Client: I have an antibody Fv designed against a glyoxalase from Actinomycetes. How does it sit on the target?

Target: MITAINTATAWVLDQDSAKKFFTDTLGLEVRADITMGPGMRWLTVGAPNQPDTQLTLMVPGPPSLDPESAEQLTTLIAKGVLIGCTFTVTDCHTTYKELTTRGVTFLHEPQPRPWGLSATFRDDSGSWYEILQPTR

Starting design: VH: QVQLVQSGAEVKKPGASVKVSCKAFGYIFTSSFIHWVRQAPGQGLEWVGWIWALSGDTNYAQKFQGRVTMTRDTSISTAYMELSRLRSDDTAVYYCARFIIGEFRFDIWGQGTMVTVSS VL: DIQMTQSPSSVSASVGDRVTIACRASESIYKSVNWYQQRPGKAPQLLIYAASSLHSGVPSRFSGSGSGTDFTLTINSLQPEDFATYYCQQYNIPPFTFGGGTKLEIK

Predicted structure:
């Protein structure tokens, strides 16, 4: 049986820019940043208190995608239409304010949902992510 | 049973070349990088380079640039390392080791190939 | 190139002792460190990968720790079969350099 989500993919346009955004700005930690060759870099980040789960920050391209598929996905990322994942936070208002101060673009201020307090932001590539303070 | 099996010992004169083979068993060869590491007698481990088994792309340590060539034959799941213009200080055991993307470890090593360079 | 500085170069210890071997990278390599055991005349064998993950089949008396630049390999309750040389290796950026090695001798 599946016991955990180990790694999820976050498609990005530039790994250096994404590394800075997801770590310096969002506060995730680098788990691996392994260079295998030109255009072949294994870059993962994760939450400090969730050691068994990480995001791989991937640029469309080989070996995961053929050239045509990579170009199509790059176009979609650049259009700002992709949706990423939801990050749990302790305090959505405080996190919103801090990230806004750091220059993060939010779609809206924190809004109540049946499952918690939520705010949606864009990463450095233009994809949308959510911070969520779950209902107690 | 995953394993890497290397070719036998070689004795060479200075100025010659040597080509060591590394045959993979029990896994999908093209899913791996094959790394080459050498160890001179009584010394530590020294990384020589890698080859991406799928593409044939290589990366060599600067010390070996211009003297080492790594190749592979995917039809027989075999990687090769050729070192040219041999010197006495190239005398070492040469190991191959695999690295699979996503597993992040060098878990299987070949048995080593002794290359002796002497007059 | 990333230098891996390993210490001590040798250690002598008794069966049952706890031994700690240190490895320091010249720049941050996050958790991209392997530890190997090499017995005389044999190929290196992986003990620890990703700084702290125990490789399959390795006894639980071996453990690894560290992140960034400072890493340790610890052997709890040393056994006679642990006589060997130990190496760290970074795999963050080529060339994937090794530490200088630590020879462990059992008294």
């Amino acid at each position: 049986m599946i016991t955990a989500i180990n790694t999820a993919t976050a498609w990005v346009l530039d790994q250096d820019s994404a590394k800075k955004f997801f770590t310096d700005t969002l506060g995730l930690e680098v788990r691996a940043d392994i260079t295998m060759g030109p255009g072949m870099r294994w870059l993962t980040v994760g939450a400090p208190n969730q050691p068994d789960t990480q995001l791989t920050l991937m640029v469309p391209g080989p070996p995961s995608l053929d050239p045509e598929s990579a170009e199509q996905l790059t176009t979609l990322i650049a259009k700002g239409v992709l949706i990423g994942c939801t990050f749990t936070v302790t305090d959505c208002h405080t996190t919103y304010k801090e990230l806004t101060t750091r220059g993060v673009t939010f779609l809206h201020e924190p809004q109540p949902r049946p499952w918690g307090l939520s705010a949606t932001f864009r990463d450095d590539s233009g994809s949308w992510y959510e911070i969520l303070q779950p209902t107690r | 049973q995953v394993q890497l099996v290397q070719s036998g010992a070689e004795v060479k004169k200075p100025g010659a070349s040597v080509k060591v083979s590394c045959k993979a068993f029990g896994y999908i060869f093209t899913s791996s990088f094959i790394h080459w590491v050498r160890q001179a007698p009584g010394q530590g481990l020294e990384w020589v380079g890698w080859i991406w088994a799928l593409s044939g792309d290589t990366n060599y340590a600067q010390k070996f640039q211009g003297r080492v060539t790594m190749t592979r034959d995917t039809s027989i799941s075999t990687a090769y390392m050729e070192l040219s213009r041999l010197r006495s200080d190239d005398t070492a055991v040469y190991y191959c080791a695999r690295f699979i993307i996503g597993e992040f470890r060098f878990d299987i090593w070949g048995q080593g190939t002794m290359v002796t360079v002497s007059s | 190139d990333i230098q891996m500085t390993q210490s001590p170069s040798s250690v002598s210890a008794s069966v049952g002792d706890r031994v700690t071997i240190a490895c320091r990278a010249s720049e941050s390599i996050y958790k991209s460190v392997n530890w190997y055991q090499q017995r005389p005349g044999k190929a290196p064998q992986l003990l620890i990968y990703a700084a702290s993950s125990l490789h399959s089949g390795v006894p639980s008396r071996f453990s690894g720790s560290g992140s960034g630049t400072d890493f340790t390999l610890t052997i709890n309750s040393l056994q006679p079969e642990d006589f060997a040389t130990y190496y760290c290796q970074q795999y963050n950026i080529p060339p994937f350099t090794f530490g200088g090695g630590t020879k462990l001798e059992i008294k």

Consultant: All the structures and outcomes here are computed, not measured. Numbering is sequential along each chain.

The Fv sits mainly on the target's strands between Val30 and Trp42. Heavy-chain Phe33, Trp50 and Phe99 gather around target Met36, with Trp50 also hydrogen-bonding to its backbone. Heavy-chain Trp52 meets target Met40, and heavy-chain Phe104 lies against target Ile34 and Trp42. Light-chain Tyr30 hydrogen-bonds to target Lys19, while light-chain Tyr91, Asn92 and Pro94 line up along target Ile34 and Thr35. This design is our first reference, and any mutant that improves on the reference replaces it.

Client: Does arginine in place of heavy-chain Phe104 weaken the hold on the target?

Consultant: Yes, the predicted hold is weaker. The phenylalanine, in CDR-H3, covers target Ile34 and Trp42, and a charged side chain probably suits that nonpolar patch poorly. The mutant cannot be placed reliably, so its own contacts are unknown.

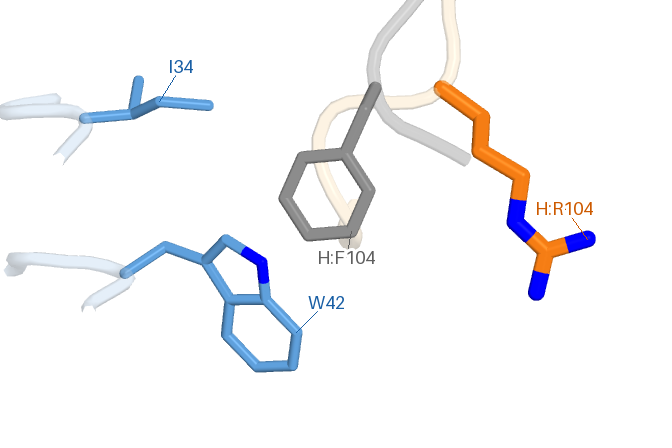
Arginine (orange) in place of heavy-chain Phe104 (gray), overlaid on the reference pose, with target Ile34 and Trp42 (blue). Dashes in these pictures mark polar contacts in a single prediction; the text counts only contacts that most of the models share.

Client: Does binding get worse or better with tryptophan in place of heavy-chain Ile101?

Consultant: Far better, by the prediction. The isoleucine, in CDR-H3, makes no consistent contact, whereas tryptophan reaches target Met36, Met40, Arg41, Trp42 and Pro63. Its broad ring seems to cover a largely nonpolar surface that was going unused. Light-chain Phe96 also gains contact with target Met36, while light-chain Pro94 leaves target Thr35. This mutant becomes the reference.

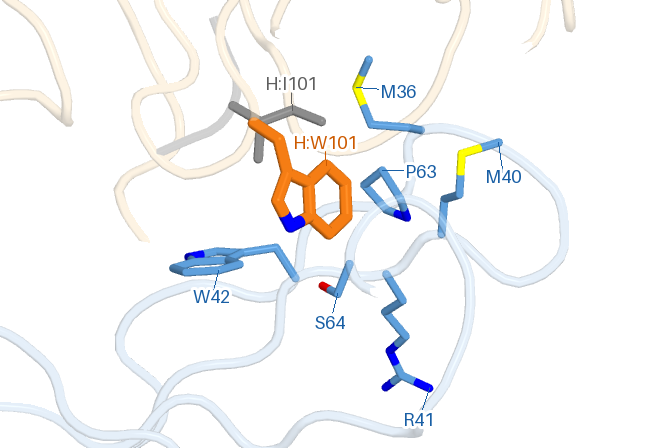
Tryptophan in place of heavy-chain Ile101, with target Met36, Met40, Arg41, Trp42, Pro63 and Ser64.

Client: Would you keep or drop tyrosine in place of heavy-chain Phe104?

Consultant: Drop it; predicted binding suffers. The ring still meets target Ile34 and Trp42, but heavy-chain Trp101 loses touch with target Arg41. The added hydroxyl may be awkward to bury, or may nudge the loop.

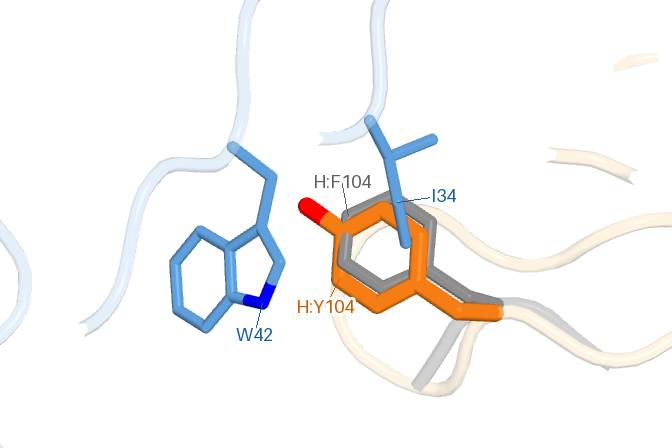
Tyrosine in place of heavy-chain Phe104, with target Ile34 and Trp42.

Client: Does valine in place of light-chain Tyr91 loosen the hold?

Consultant: No, the modelled hold is about the same. The tyrosine, in CDR-L3, rests on target Ile34, which valine only grazes. Light-chain Ser32 picks up contact with that isoleucine, perhaps making up the difference. The reference keeps its tyrosine.

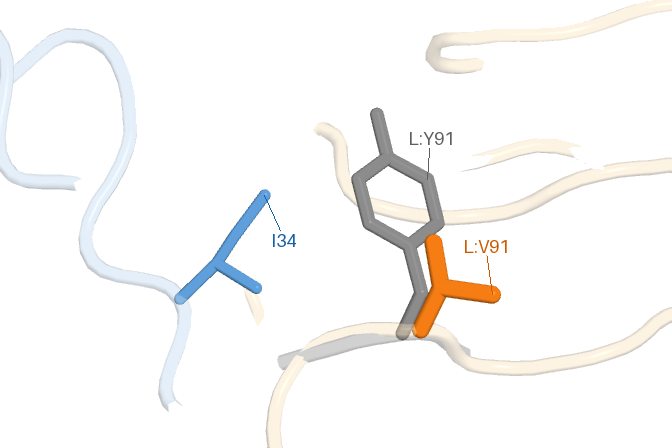
Valine in place of light-chain Tyr91, with target Ile34.

Client: Is binding worse or better with aspartate in place of heavy-chain Phe33?

Consultant: It is predicted to be far worse. This CDR-H1 ring lies against target Met36 and Met40, and with aspartate no dependable arrangement of the complex emerges. Methionines pair well with aromatic faces, so a short, charged group likely sacrifices that packing and is costly to shield from water.

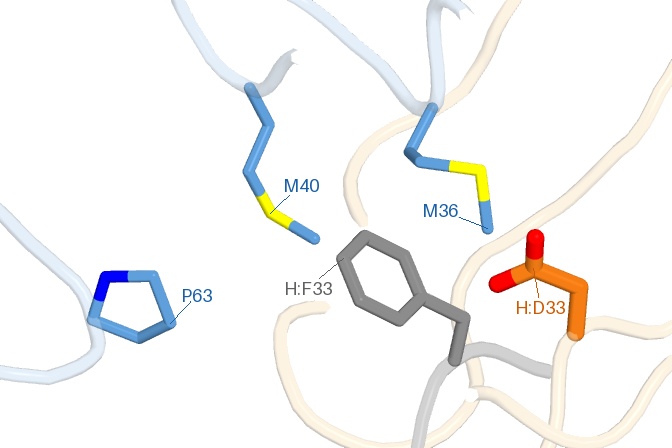
Aspartate in place of heavy-chain Phe33, with target Met36, Met40 and Pro63.

Client: Would you keep threonine in place of light-chain Ile93, or drop it?

Consultant: Either way; computed binding hardly shifts. Both residues merely brush target Thr35 from CDR-L3, which suggests that little depends on this side chain. Light-chain Pro94 regains contact with target Thr35 to no evident benefit, and the reference stands.

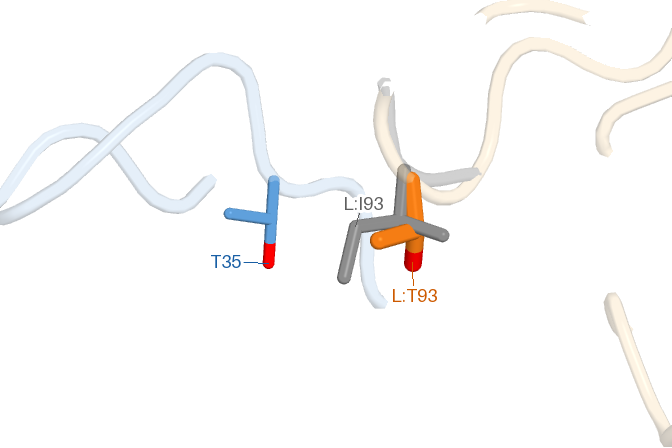
Threonine in place of light-chain Ile93, with target Thr35.

Client: Does asparagine in place of light-chain Tyr30 reduce the hold?

Consultant: Yes, a weaker hold is expected. From CDR-L1, the tyrosine hydrogen-bonds to target Lys19 and leans on target Val30 and Asp33. Asparagine loses the bond and only skims the other residues. It is capable of hydrogen bonding, but appears too short to do so here.

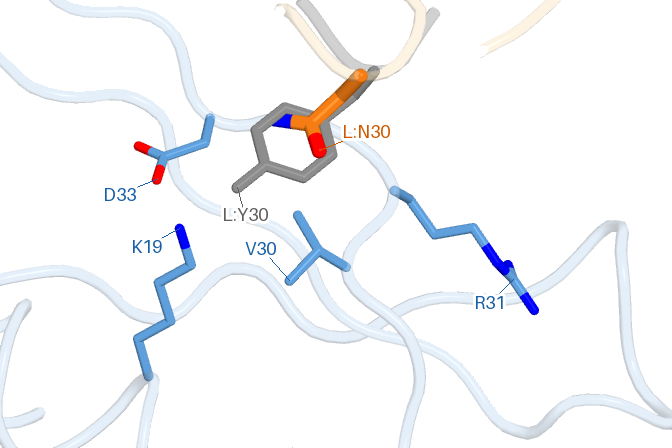
Asparagine in place of light-chain Tyr30, with target Lys19, Val30, Arg31 and Asp33.

Client: Does tyrosine in place of light-chain Asn92 make binding worse or better?

Consultant: Worse, according to the prediction. This CDR-L3 position keeps its backbone-to-backbone hydrogen bond with target Thr35, and the new ring touches target Asp33. Light-chain Ser32 gains a hydrogen bond to that aspartate's backbone, and light-chain Tyr30 and Pro94 add packing against target Lys19 and Thr35, respectively. These gains don't explain the decline, and asparagine stays.

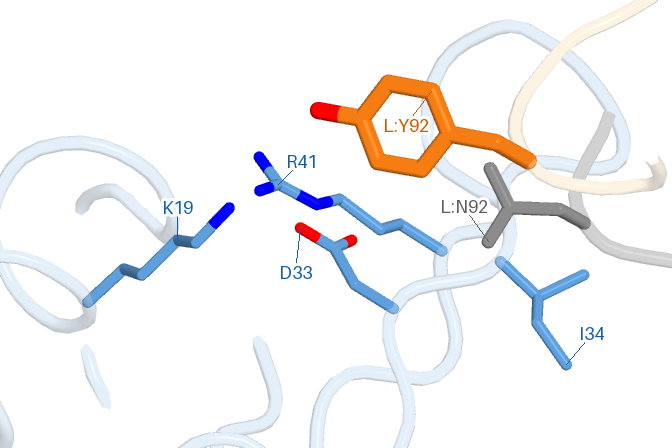
Tyrosine in place of light-chain Asn92, with target Lys19, Asp33, Ile34 and Arg41.

Client: Should I keep or drop methionine in place of heavy-chain Phe99?

Consultant: Keep it; predicted binding improves. Both side chains contact target Met36 from CDR-H3, but now heavy-chain Phe104 reaches that residue too. A flexible methionine may fit around it more closely than a rigid ring does. This is the new reference, with heavy-chain Trp101 carried along.

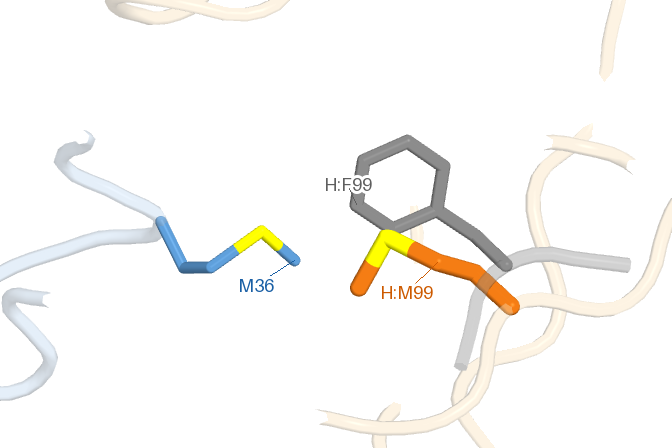
Methionine in place of heavy-chain Phe99, with target Met36.

Client: On this reference, does valine in place of light-chain Tyr91 weaken the hold?

Consultant: No, the computed hold is again essentially unaffected. Valine gives up most of the tyrosine's contact with target Ile34, and light-chain Ser32 steps in as before. Heavy-chain Phe33 also loses a contact it has in the reference, with target Pro63, at no apparent cost. The mutation is not carried forward.

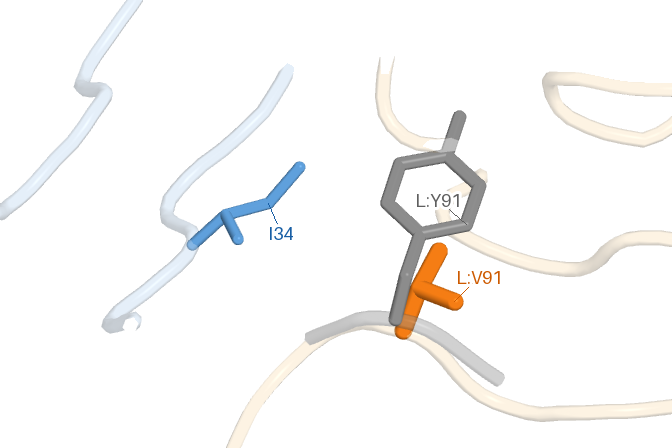
Valine in place of light-chain Tyr91, beside target Ile34.

Client: Is binding worse or better with tyrosine in place of heavy-chain Trp101?

Consultant: Most likely neither, going by the prediction. Tyrosine retains target Trp42 and Pro63 but lets go of target Met36, Met40 and Arg41, and heavy-chain Phe33 slips off target Pro63. Since either ring serves where isoleucine does much less well, I infer that the key is an aromatic face reaching target Trp42 and Pro63. Tryptophan remains in the reference.

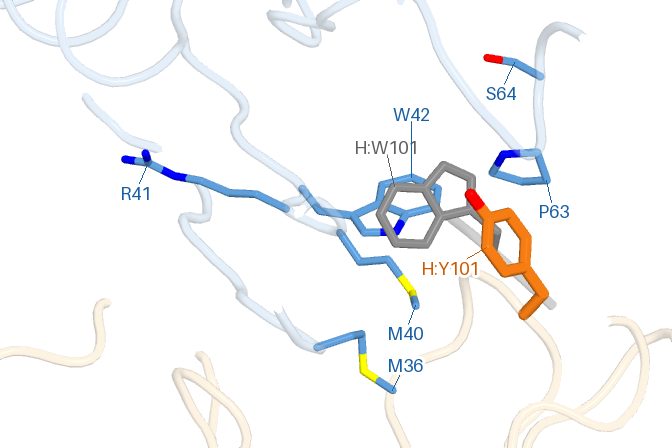
Tyrosine in place of heavy-chain Trp101, with target Met36, Met40, Arg41, Trp42, Pro63 and Ser64.

Client: Would you keep or drop valine in place of heavy-chain Met99?

Consultant: Drop it; modelled binding suffers. Methionine reaches target Met36, as phenylalanine does, but valine finds no lasting contact, so being nonpolar seems insufficient without length. Heavy-chain Phe33 also parts from target Pro63, and light-chain Ile93 from target Thr35. A contact gained between heavy-chain Trp52 and target Met40 doesn't compensate.

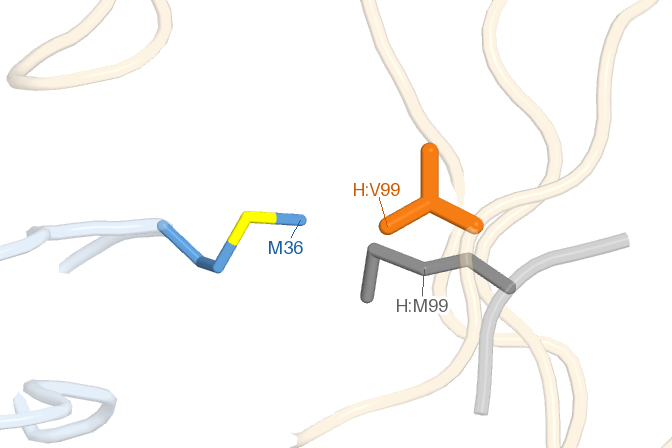
Valine in place of heavy-chain Met99, with target Met36.

Client: Does proline in place of heavy-chain Phe104 reduce the hold?

Consultant: Yes, the predicted hold is greatly reduced. In the reference this ring spans target Ile34, Met36 and Trp42, while the mutant has no trustworthy placement on the target. Proline presumably removes that coverage, and its constrained backbone may also distort CDR-H3.

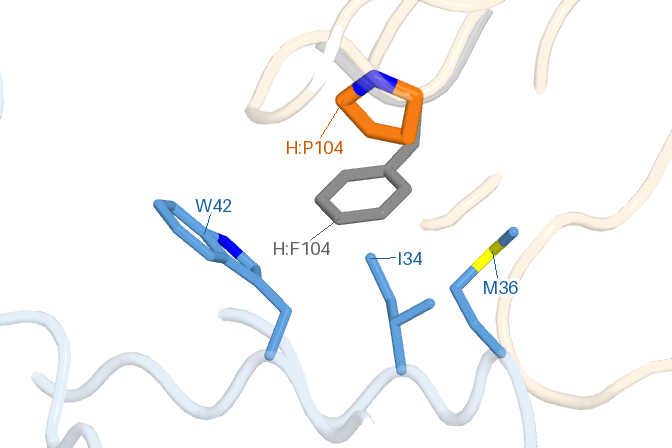
Proline in place of heavy-chain Phe104, overlaid on the reference pose, with target Ile34, Met36 and Trp42.

Client: Does binding get worse or better with glutamine in place of heavy-chain Trp50?

Consultant: It is expected to get worse. Glutamine preserves the hydrogen bond from CDR-H2 to the backbone of target Met36, but not the ring's packing against target Met36 and Met40. Heavy-chain Asn59 loses its own bond to that backbone, and heavy-chain Phe33 and light-chain Ile93 lose target Pro63 and Thr35, respectively. The tryptophan's bulk seems to matter beyond its hydrogen bond.

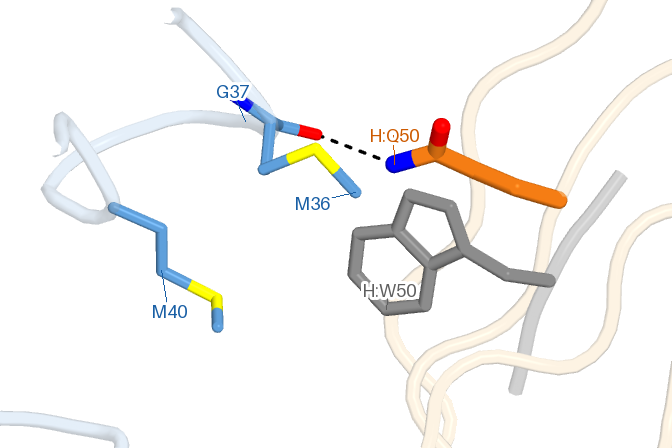
Glutamine in place of heavy-chain Trp50, with target Met36, Gly37 and Met40.

Client: Is valine in place of heavy-chain Phe104 one to keep or drop?

Consultant: Drop it; computed binding weakens. Valine still touches target Ile34 but misses target Met36 and Trp42, and heavy-chain Trp101 comes away from target Met36 and Arg41. Valine is probably too small to fill the patch and support the neighbouring ring.

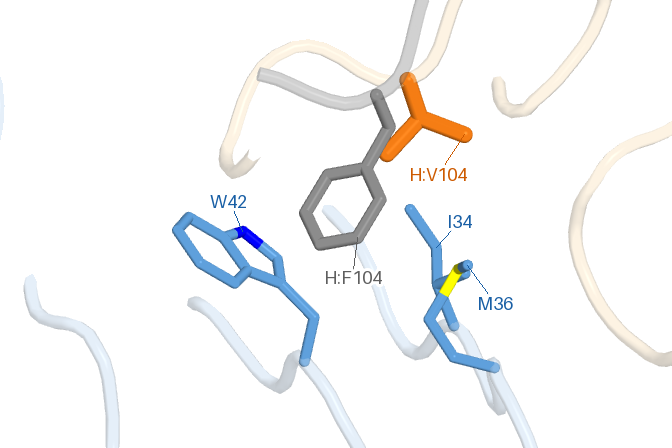
Valine in place of heavy-chain Phe104, with target Ile34, Met36 and Trp42.

Client: Does valine in place of light-chain Pro94 loosen the hold?

Consultant: No, the predicted hold becomes firmer. In the reference this CDR-L3 proline rests against target Met36. Valine keeps that contact and adds a backbone-to-backbone hydrogen bond with target Thr35, plausibly because it has the amide hydrogen that proline lacks. Heavy-chain His35 also comes into contact with target Met36, although heavy-chain Asn59 loses its hydrogen bond there. This mutant becomes the reference.

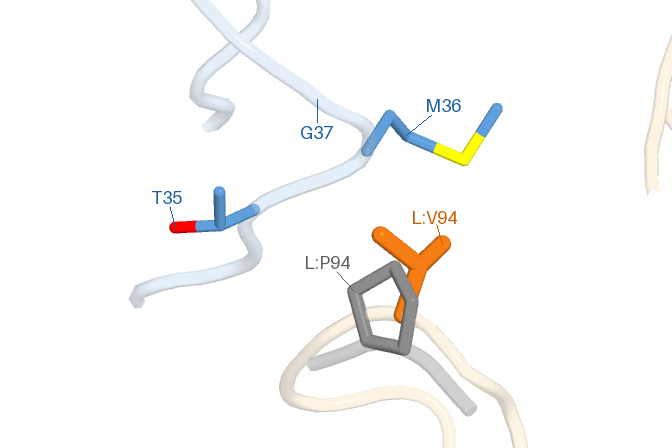
Valine in place of light-chain Pro94, with target Thr35, Met36 and Gly37.

Client: Which design ranks best overall?

Consultant: The one combining tryptophan in place of heavy-chain Ile101, methionine in place of heavy-chain Phe99 and valine in place of light-chain Pro94. Its predicted binding is far better than the starting design's, and its interface is modelled with confidence.

Its sequence is: VH: QVQLVQSGAEVKKPGASVKVSCKAFGYIFTSSFIHWVRQAPGQGLEWVGWIWALSGDTNYAQKFQGRVTMTRDTSISTAYMELSRLRSDDTAVYYCARMIWGEFRFDIWGQGTMVTVSS VL: DIQMTQSPSSVSASVGDRVTIACRASESIYKSVNWYQQRPGKAPQLLIYAASSLHSGVPSRFSGSGSGTDFTLTINSLQPEDFATYYCQQYNIVPFTFGGGTKLEIK

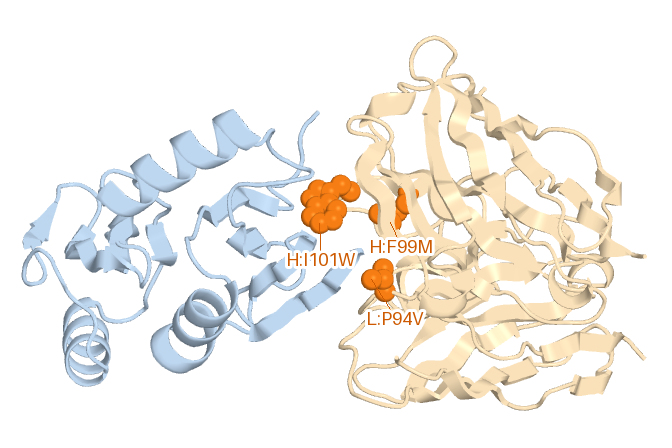
The whole final complex, with the target pale blue, the binder pale orange and the side chains that differ from the start as orange spheres.

Client: So what does this target want from a binder?

Consultant: The predictions favor a nonpolar, largely aromatic enclosure around target Met36, extending over target Ile34, Met40, Trp42 and Pro63. On the heavy chain, that means tryptophan or tyrosine at 101, phenylalanine at 33 and 104, tryptophan at 50 and a long, flexible methionine at 99.

On the light chain, they favor a tyrosine at 30 that reaches target Lys19, and backbone hydrogen bonds to target Thr35 from asparagine at 92 and valine at 94. Light-chain 91 tolerates valine, and 93 tolerates threonine.

They weigh against charge in the nonpolar patch, as with aspartate at heavy-chain 33 or arginine at heavy-chain 104, and against shorter side chains at heavy-chain 50, 99 and 104 or light-chain 30. Proline is disfavored at heavy-chain 104 and light-chain 94. Extra size is no guarantee either, since tyrosine fares worse at heavy-chain 104, and at light-chain 92 despite its added contacts.